# A nanobody against reactive intermediate/imine deaminase

The target is a reactive intermediate/imine deaminase, possibly a single domain of the full protein.

Target sequence: MYKKEVIATDKAPKAIGPYSQAVKVGSWLFVSGQIPVDPATGEIVTGGIEKQTERVMENINNILIFSGMGLQDVIKTTIYLQNINEFAKFNETYAKFFPLEPPARATVEVSRLPKSVGIEIETIAYKE

Starting nanobody sequence: QLQLVESGGGLVQPGGSLRLSCEASGFIVKIATTGWYRQAPGKQRELVAFISDTGFTLYADSVKGRFTISRDNAKNTVYLQMNSLRPEDTAIYYCAALTVRGGDSTVYWGKGTPVTVSS

In silico complex, binder last:
């Protein structure tokens, strides 16, 4: 039986509520939805959906690295967009982080996101 | 068509260094990411490192701290500096480039350059 391991790194936004940054169970990592907050300043990144996607992917990457994994170990992403009309710009930026064998993905438009950001991404990773 | 030409492979002793080059040419659409992959005999192709057009890099755990990927946009060339080489780094190294247009993406592959780390 694998025990739940709570993951917390200062290289990504701190958990500020009743949730963990990520939880590891055996070879599985479940990463909480990341929003485009700079962990050093606590501020939301500006510059549109491209810059926000980059920041979200960097936050996810830092949590993965802290957990002994990498983006190549991501098997599922779920993308929450505030504005689906920005999908093409989001997708071009997102694709840069998964150049080969991208994870399974869902993308949906939502009414509102925390802190009125343009994007949130949650992630599941697996590494033996 | 986008063409990728790898160079810089060869035979090297353990602990040695090599620098691989991947030069892109042809009717080129914007390249979003360029990466290096390797395949040893009887094994699956695996990621070594990639670099995006904005400078984001990712390395496989097995090469972190020993390999460095970089880009020279003026030459349309991506480099892989391989230091502290080990016998397990022996493989054919392939360059790959990702192009993205809106919702569509295409991956282009080079022919590969062999690297042998002899012991």
């Amino acid at each position: 039986m694998y025990k739940k391991e709570v993951i917390a790194t200062d290289k990504a936004p701190k958990a500020i509520g009743p949730y963990s940054q990520a939880v590891k169970v055996g070879s599985w990592l479940f990463v909480s939805g990341q929003i485009p907050v700079d962990p050093a300043t606590g501020e939301i990144v500006t510059g549109g959906i491209e810059k926000q996607t980059e920041r979200v992917m960097e936050n996810i990457n830092n949590i993965l690295i802290f957990s002994g994994m990498g983006l190549q170990d991501v098997i599922k992403t779920t993308i929450y967009l505030q504005n689906i009309n920005e999908f093409a710009k989001f997708n071009e930026t997102y694709a840069k982080f998964f150049p080969l064998e991208p994870p399974a993905r869902a993308t949906v438009e939502v009414s509102r996101l925390p802190k009125s950001v343009g994007i949130e991404i949650e992630t599941i990773a697996y590494k033996e | 068509q986008l063409q990728l030409v790898e160079s810089g492979g060869g035979l090297v002793q353990p602990g040695g260094s090599l620098r691989l080059s991947c030069e892109a040419s042809g009717f080129i659409v914007k390249i979003a990411t360029t990466g290096w992959y390797r395949q040893a005999p009887g094994k699956q192709r695996e990621l070594v490192a990639f670099i995006s057009d904005t400078g984001f890099t990712l390395y496989a755990d097995s090469v972190k701290g020993r390999f460095t990927i970089s880009r020279d946009n003026a030459k349309n060339t991506v480099y892989l500096q391989m230091n502290s080489l080990r016998p397990e780094d022996t493989a054919i190294y392939y360059c790959a480039a990702l192009t993205v247009r809106g919702g569509d993406s295409t991956v282009y592959w080079g022919k590969g350059t062999p690297v042998t780390v002899s012991s």

The site is mostly helical. On the target, one helix presents Glu92, Ala95, Lys96 and Phe97 and leads into a loop carrying Pro99 and Leu100, while Asn61, Leu71 and Gln72 lie alongside. Numbering runs sequentially along each chain and follows no antibody scheme.

All structures here are computed, and each mutation's effect is judged from a predicted interface, with nothing measured. Every candidate is built from and compared with the working design, the best so far. Mutations always belong to the binder, whose three binding loops are CDR1, CDR2 and CDR3.

## CDR2 beside the target's Lys96

The first candidate has tyrosine in place of Ser52 in CDR2 and phenylalanine in place of Val107 in CDR3. The pair is predicted to be severely damaging. Beforehand, Ser52 only grazes the target's Lys96, and Val107 its Pro99; afterwards, the nanobody cannot be placed reliably. Either ring may be too bulky, but their effects cannot be separated.

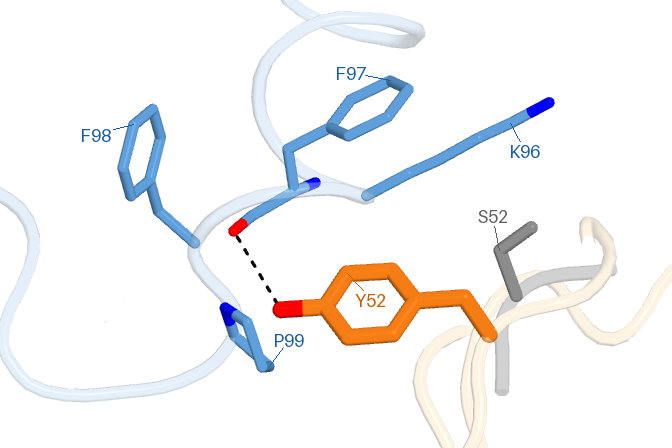
Tyrosine (orange) in place of Ser52 (gray), with the target's Lys96, Phe97 and Pro99 in blue. These views use one predicted model apiece and draw its polar contacts as dashes; the discussion ignores those that don't recur across predictions.

Aspartate in place of Ser52, made alone, is also predicted to be highly damaging. A negative charge near the target's Lys96 looks attractive, yet the serine's light contact gives way to a complex with no dependable arrangement. The binder's Asp53 already forms a salt bridge with that lysine, so a second carboxylate may bring repulsion and the cost of shedding water.

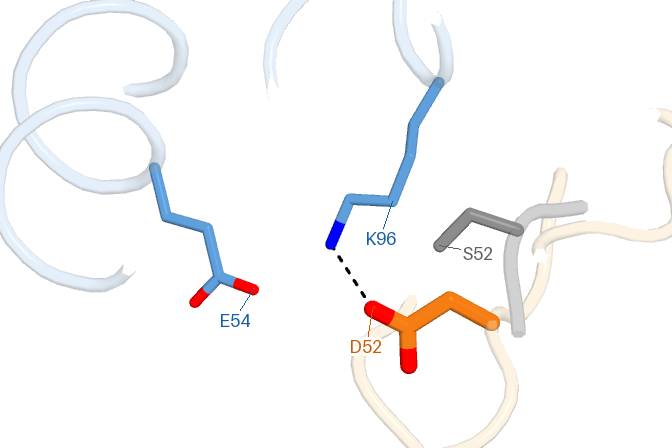
Aspartate in place of Ser52, with the target's Glu54 and Lys96.

## Around the target's Ala95 and Pro99

Next come lysine in place of Ser52 and glutamate in place of Leu98 in CDR3, together predicted to do heavy damage. The binder's Leu98 normally rests against the target's Ala95 and Pro99, a nonpolar surface with little to offer a charge. The new lysine could also repel the target's Lys96. Without a trustworthy model of the complex, both explanations remain inferences.

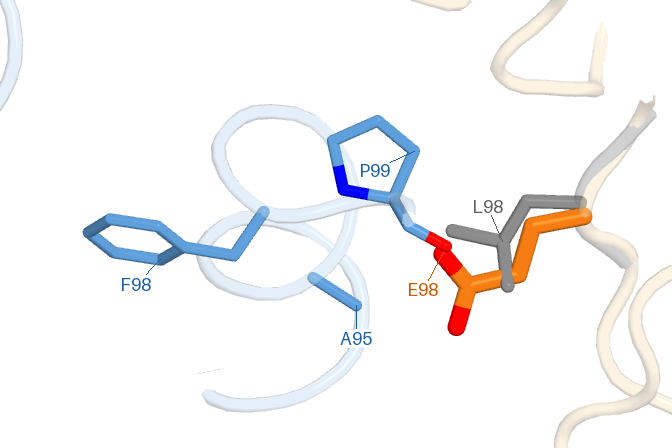
Glutamate in place of Leu98, overlaid on the earlier design's pose, with the target's Ala95, Phe98 and Pro99.

Phenylalanine in place of Leu98 is predicted to be advantageous. The ring meets the same target residues, Ala95 and Pro99, and may cover them more fully, since aromatic faces sit well against proline. The gain comes despite a lost hydrogen bond from the binder's Gly102 backbone to the target's Asn91. This candidate becomes the working design.

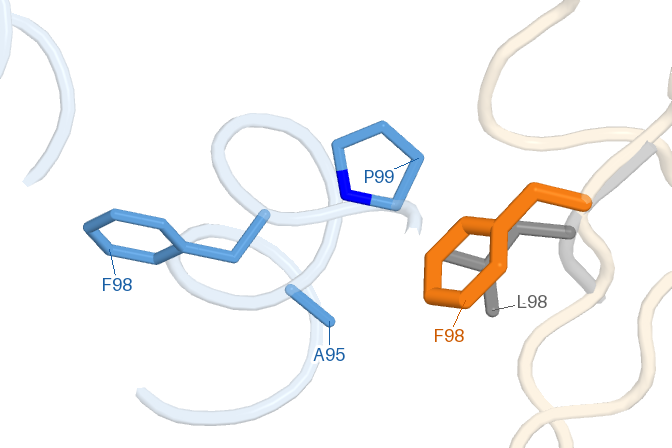
Phenylalanine in place of the binder's Leu98, with the target's Ala95, Phe98 and Pro99.

With tyrosine in place of Thr33 in CDR1 and phenylalanine in place of Val107, the prediction is severe damage. Thr33 hydrogen-bonds to the backbone of the target's Lys96 and touches its Pro99, while Val107 now lies against the target's Leu100. The mutant has no reliable placement. Tyrosine probably cannot reproduce threonine's short-range bond, although the phenylalanine may share the blame.

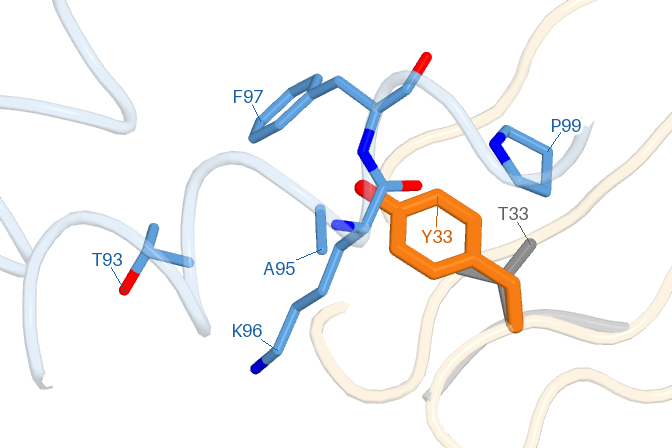
Tyrosine in place of Thr33, superimposed on the earlier design's pose, with the target's Lys96, Phe97 and Pro99.

## CDR2 across the target's Leu71 and Phe97

Threonine in place of Ser52, combined with tyrosine in place of Leu58, is predicted to be advantageous. Thr52 packs against the target's Lys96, which serine only brushed, plausibly because it adds a methyl group while staying small and neutral. Tyr58 keeps leucine's contact with the target's Leu71, reaches Gly70 and hydrogen-bonds to the Leu71 backbone. Either mutation could supply the gain, and both enter the working design.

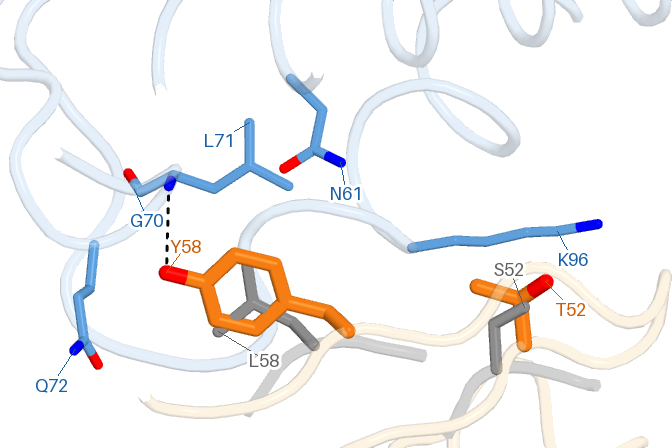
Tyrosine in place of Leu58 and threonine in place of Ser52, with the target's Gly70, Leu71 and Lys96.

Another candidate puts isoleucine in place of Phe50 in CDR2 and leucine in place of Gly102 in CDR3. This is predicted to be very damaging. Phe50 lies against the target's Phe97 and Pro99, and the Gly102 backbone bonds to the target's Glu92; after the mutations, no convincing complex emerges. Isoleucine lacks the broad aromatic face, and leucine may forbid a loop shape that glycine allows.

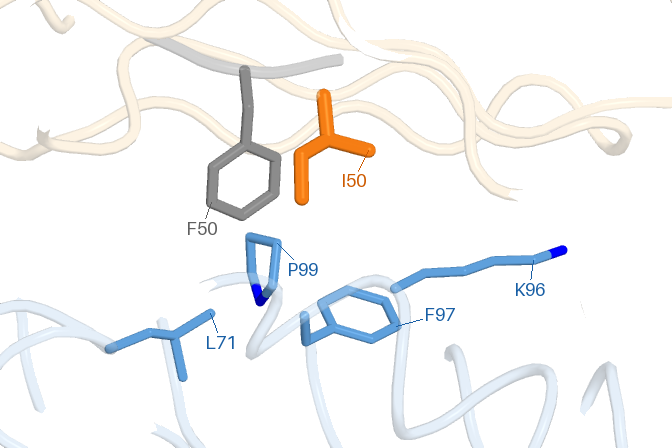
Isoleucine in place of Phe50, with the target's Leu71, Phe97 and Pro99.

Tryptophan in place of Phe56 with threonine in place of Tyr58 is predicted to be damaging, though less drastically. The larger ring finds the same target partners as before: Glu58, Asn61, Leu71 and Phe97. Thr58 trades tyrosine's contacts with the target's Gly70 and Leu71 for a hydrogen bond to its Asn61, and the binder's Thr54 stops packing against the target's Glu54. Lost packing may explain the decline, but tryptophan could also fit less well.

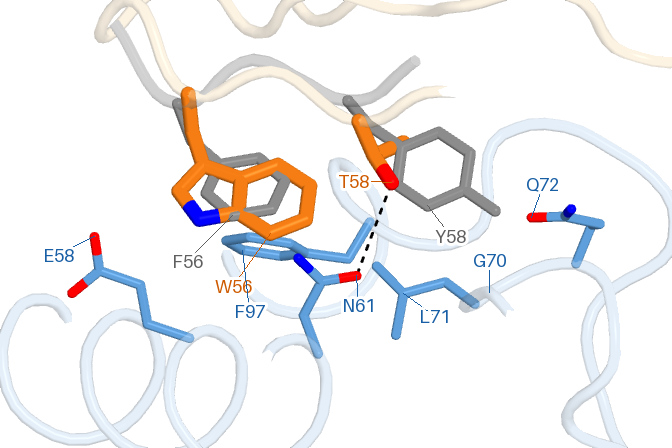
Tryptophan in place of Phe56 and threonine in place of Tyr58, with the target's Glu58, Asn61, Leu71 and Phe97.

Now consider tryptophan in place of Phe50, asparagine in place of Tyr58 and leucine in place of Phe98. The combination is predicted to be advantageous, and all three mutations are carried forward. Trp50 retains the target's Phe97 and Pro99 and extends to Leu71, spanning the hydrophobic patch. Asn58 gives up tyrosine's contacts and hydrogen-bonds to the target's Gln72.

The restored Leu98 touches the target's Ala95 and Pro99, whereas the phenylalanine had come to lie on Pro99 and Leu100. The binder's Val107 gains packing against that Leu100, while its Thr54 eases away from the target's Glu54. Tryptophan may take over the covering of Leu71, freeing position 58 for a polar role, but no mutation is isolated here.

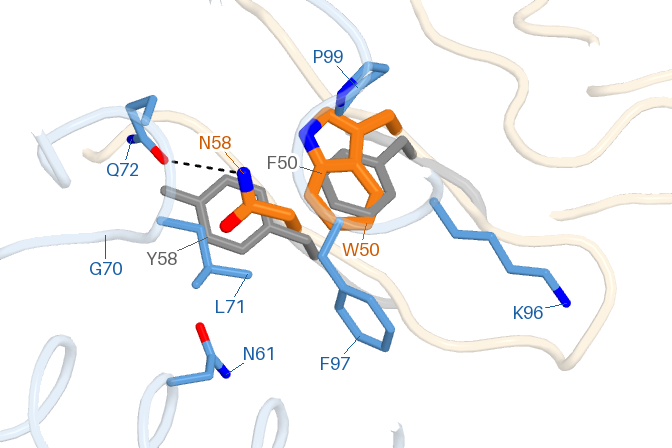
Tryptophan in place of Phe50 and asparagine in place of Tyr58, with the target's Leu71, Gln72, Phe97 and Pro99.

## The turn of CDR2

Valine in place of Thr54 and histidine in place of Phe56 are jointly predicted to be highly damaging. Thr54 makes only glancing contact, but Phe56 sits among the target's Glu58, Asn61, Leu71 and Phe97. A smaller, more polar ring may serve that surface poorly. The candidate's position on the target is too uncertain to check this, and valine may contribute.

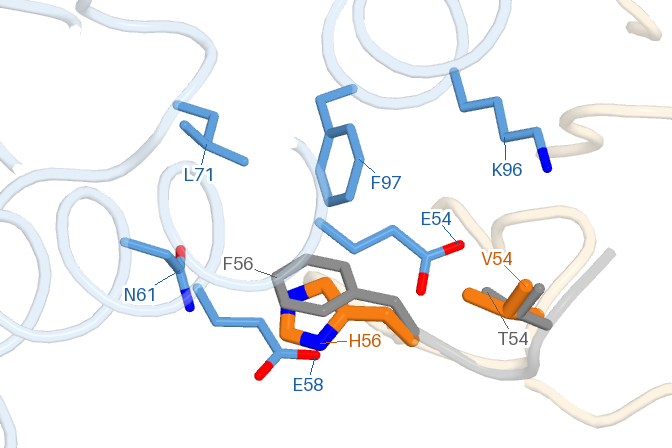
Histidine in place of Phe56 and valine in place of Thr54, overlaid on the earlier design's pose, with the target's Glu54, Asn61, Leu71 and Phe97.

For glutamate in place of Thr52 with tyrosine in place of Asp53, severe damage is predicted. Both original residues press against the target's Lys96, and Asp53 pairs with its charge. No reliable complex remains, which suggests that a carboxylate moved one position along, beside a bulky ring, cannot stand in for that arrangement.

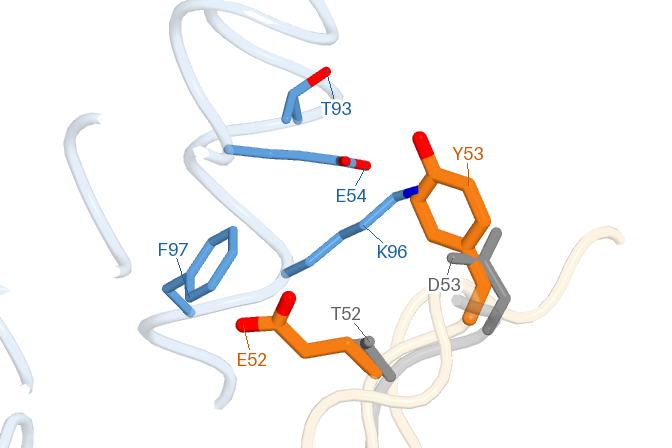
Tyrosine in place of Asp53 and glutamate in place of Thr52, set on the earlier design's pose, with the target's Glu54, Lys96 and Phe97.

Lysine in place of Thr52, on its own, is predicted to be very damaging. Threonine's fit against the target's Lys96 gives way to an unsettled complex. Like charges may repel, but aspartate also fares badly at this position, so the broader inference is that it needs a small, uncharged side chain.

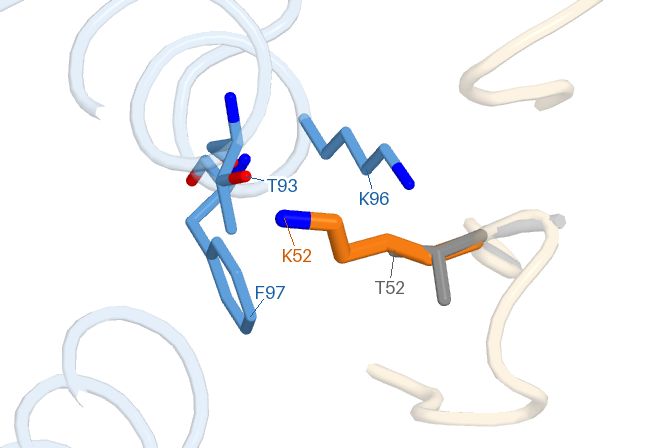
Lysine in place of Thr52, superimposed on the earlier design's pose, with the target's Thr93, Lys96 and Phe97.

## CDR3 near the target's Asn91 and Glu92

Histidine in place of Val100 together with threonine in place of Gly103 is predicted to be strongly damaging. Histidine rests on the target's Glu92 as valine does, and threonine, like glycine, only skims the target's Asn91. These unchanged contacts do not explain the loss.

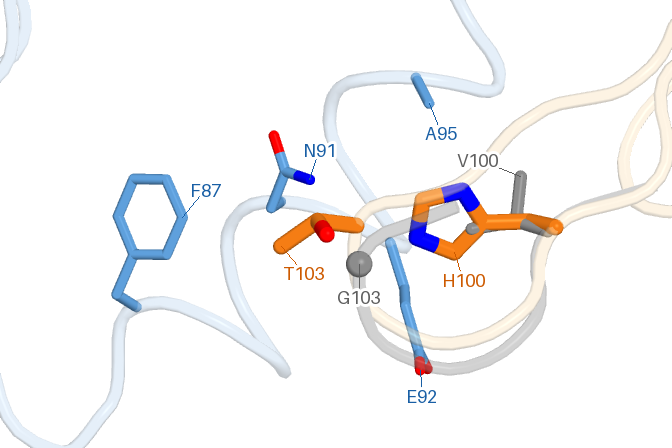
Histidine in place of Val100 and threonine in place of Gly103, with the target's Asn91, Glu92 and Ala95.

A candidate with serine in place of Tyr59 in CDR2 and aspartate in place of Gly102 is predicted to suffer heavy damage. Position 59 loses a faint contact with the target's Gln72. Position 102 loses its backbone hydrogen bond to the target's Glu92 and now hardly reaches it. Repulsion between the two carboxylates is a plausible cause, although removing the tyrosine may matter too.

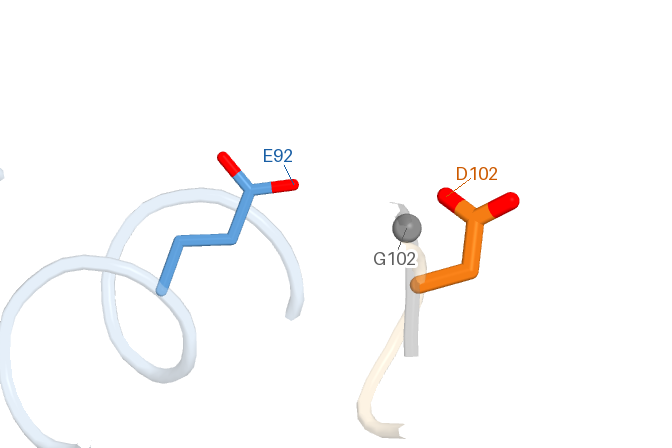
Aspartate in place of Gly102, with the target's Glu92.

Serine in place of Ala32 in CDR1, phenylalanine in place of Trp50 and glutamate in place of Gly103 are predicted to be tolerated as a set, with essentially no net change. Ser32 keeps alanine's contact with the target's Lys96. Phe50 holds the target's Phe97 and Pro99 but loses Leu71, while Glu103, unlike the glycine that skims Asn91, packs against the target's Phe87.

Elsewhere, the binder's Val100 regains the target's Ala95, its Gly102 bonds again to Asn91, and its Val107 leaves Leu100. Gains and losses may cancel, and the working design stays as it is.

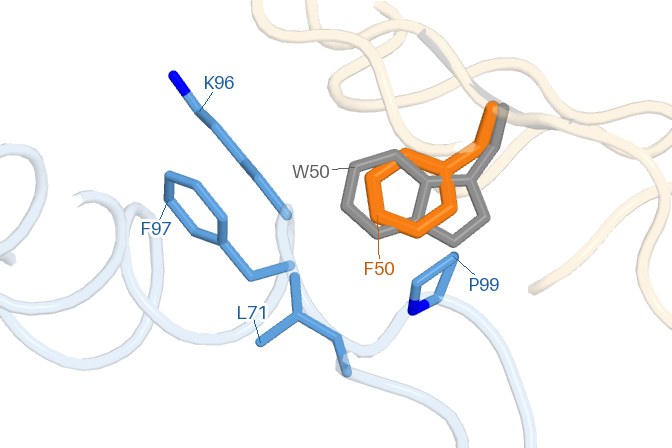
Phenylalanine in place of Trp50, with the target's Leu71, Phe97 and Pro99.

## The whole interface

The best design overall has tryptophan in place of Phe50, threonine in place of Ser52 and asparagine in place of Leu58. Relative to the start, this set is predicted to be highly advantageous.

Final nanobody sequence: QLQLVESGGGLVQPGGSLRLSCEASGFIVKIATTGWYRQAPGKQRELVAWITDTGFTNYADSVKGRFTISRDNAKNTVYLQMNSLRPEDTAIYYCAALTVRGGDSTVYWGKGTPVTVSS

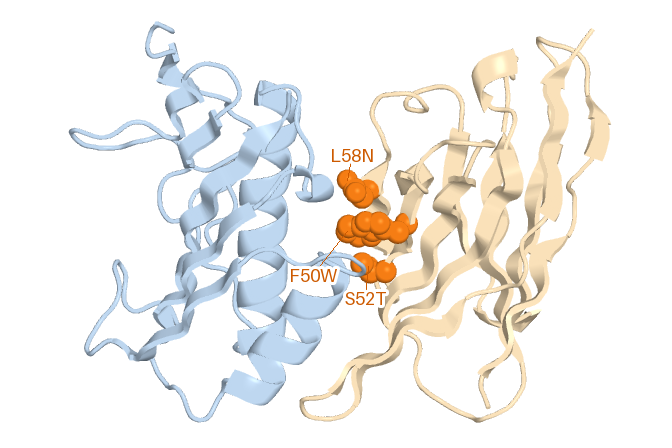
The final complex, with the target pale blue, the binder pale orange and the side chains that differ from the start as orange spheres.

The predictions favor a binder that covers the target's Leu71, Phe97 and Pro99 with aromatic rings, here Trp50 and Phe56. Binder position 98 suits a hydrophobic residue, either leucine or phenylalanine, while Tyr37, Val107 and Trp109 gather around the target's Leu100. Around the target's Lys96, compact side chains are preferred: Thr33 to bond with its backbone, Thr52 to pack against it and Asp53 to pair with its charge.

Toward the edges, the favored design makes polar links from Asn58, Asp61 and the Gly102 backbone to the target's Gln72, Lys127 and Glu92, respectively. The clearest thing to avoid is a charge of either sign at binder position 52. With less certainty, because the mutations come in pairs, the predictions also argue against bulky rings at 33, 52, 53 or 107, losing the ring at 50, polar replacements at 56, 98 or 100, and giving up glycine at 102.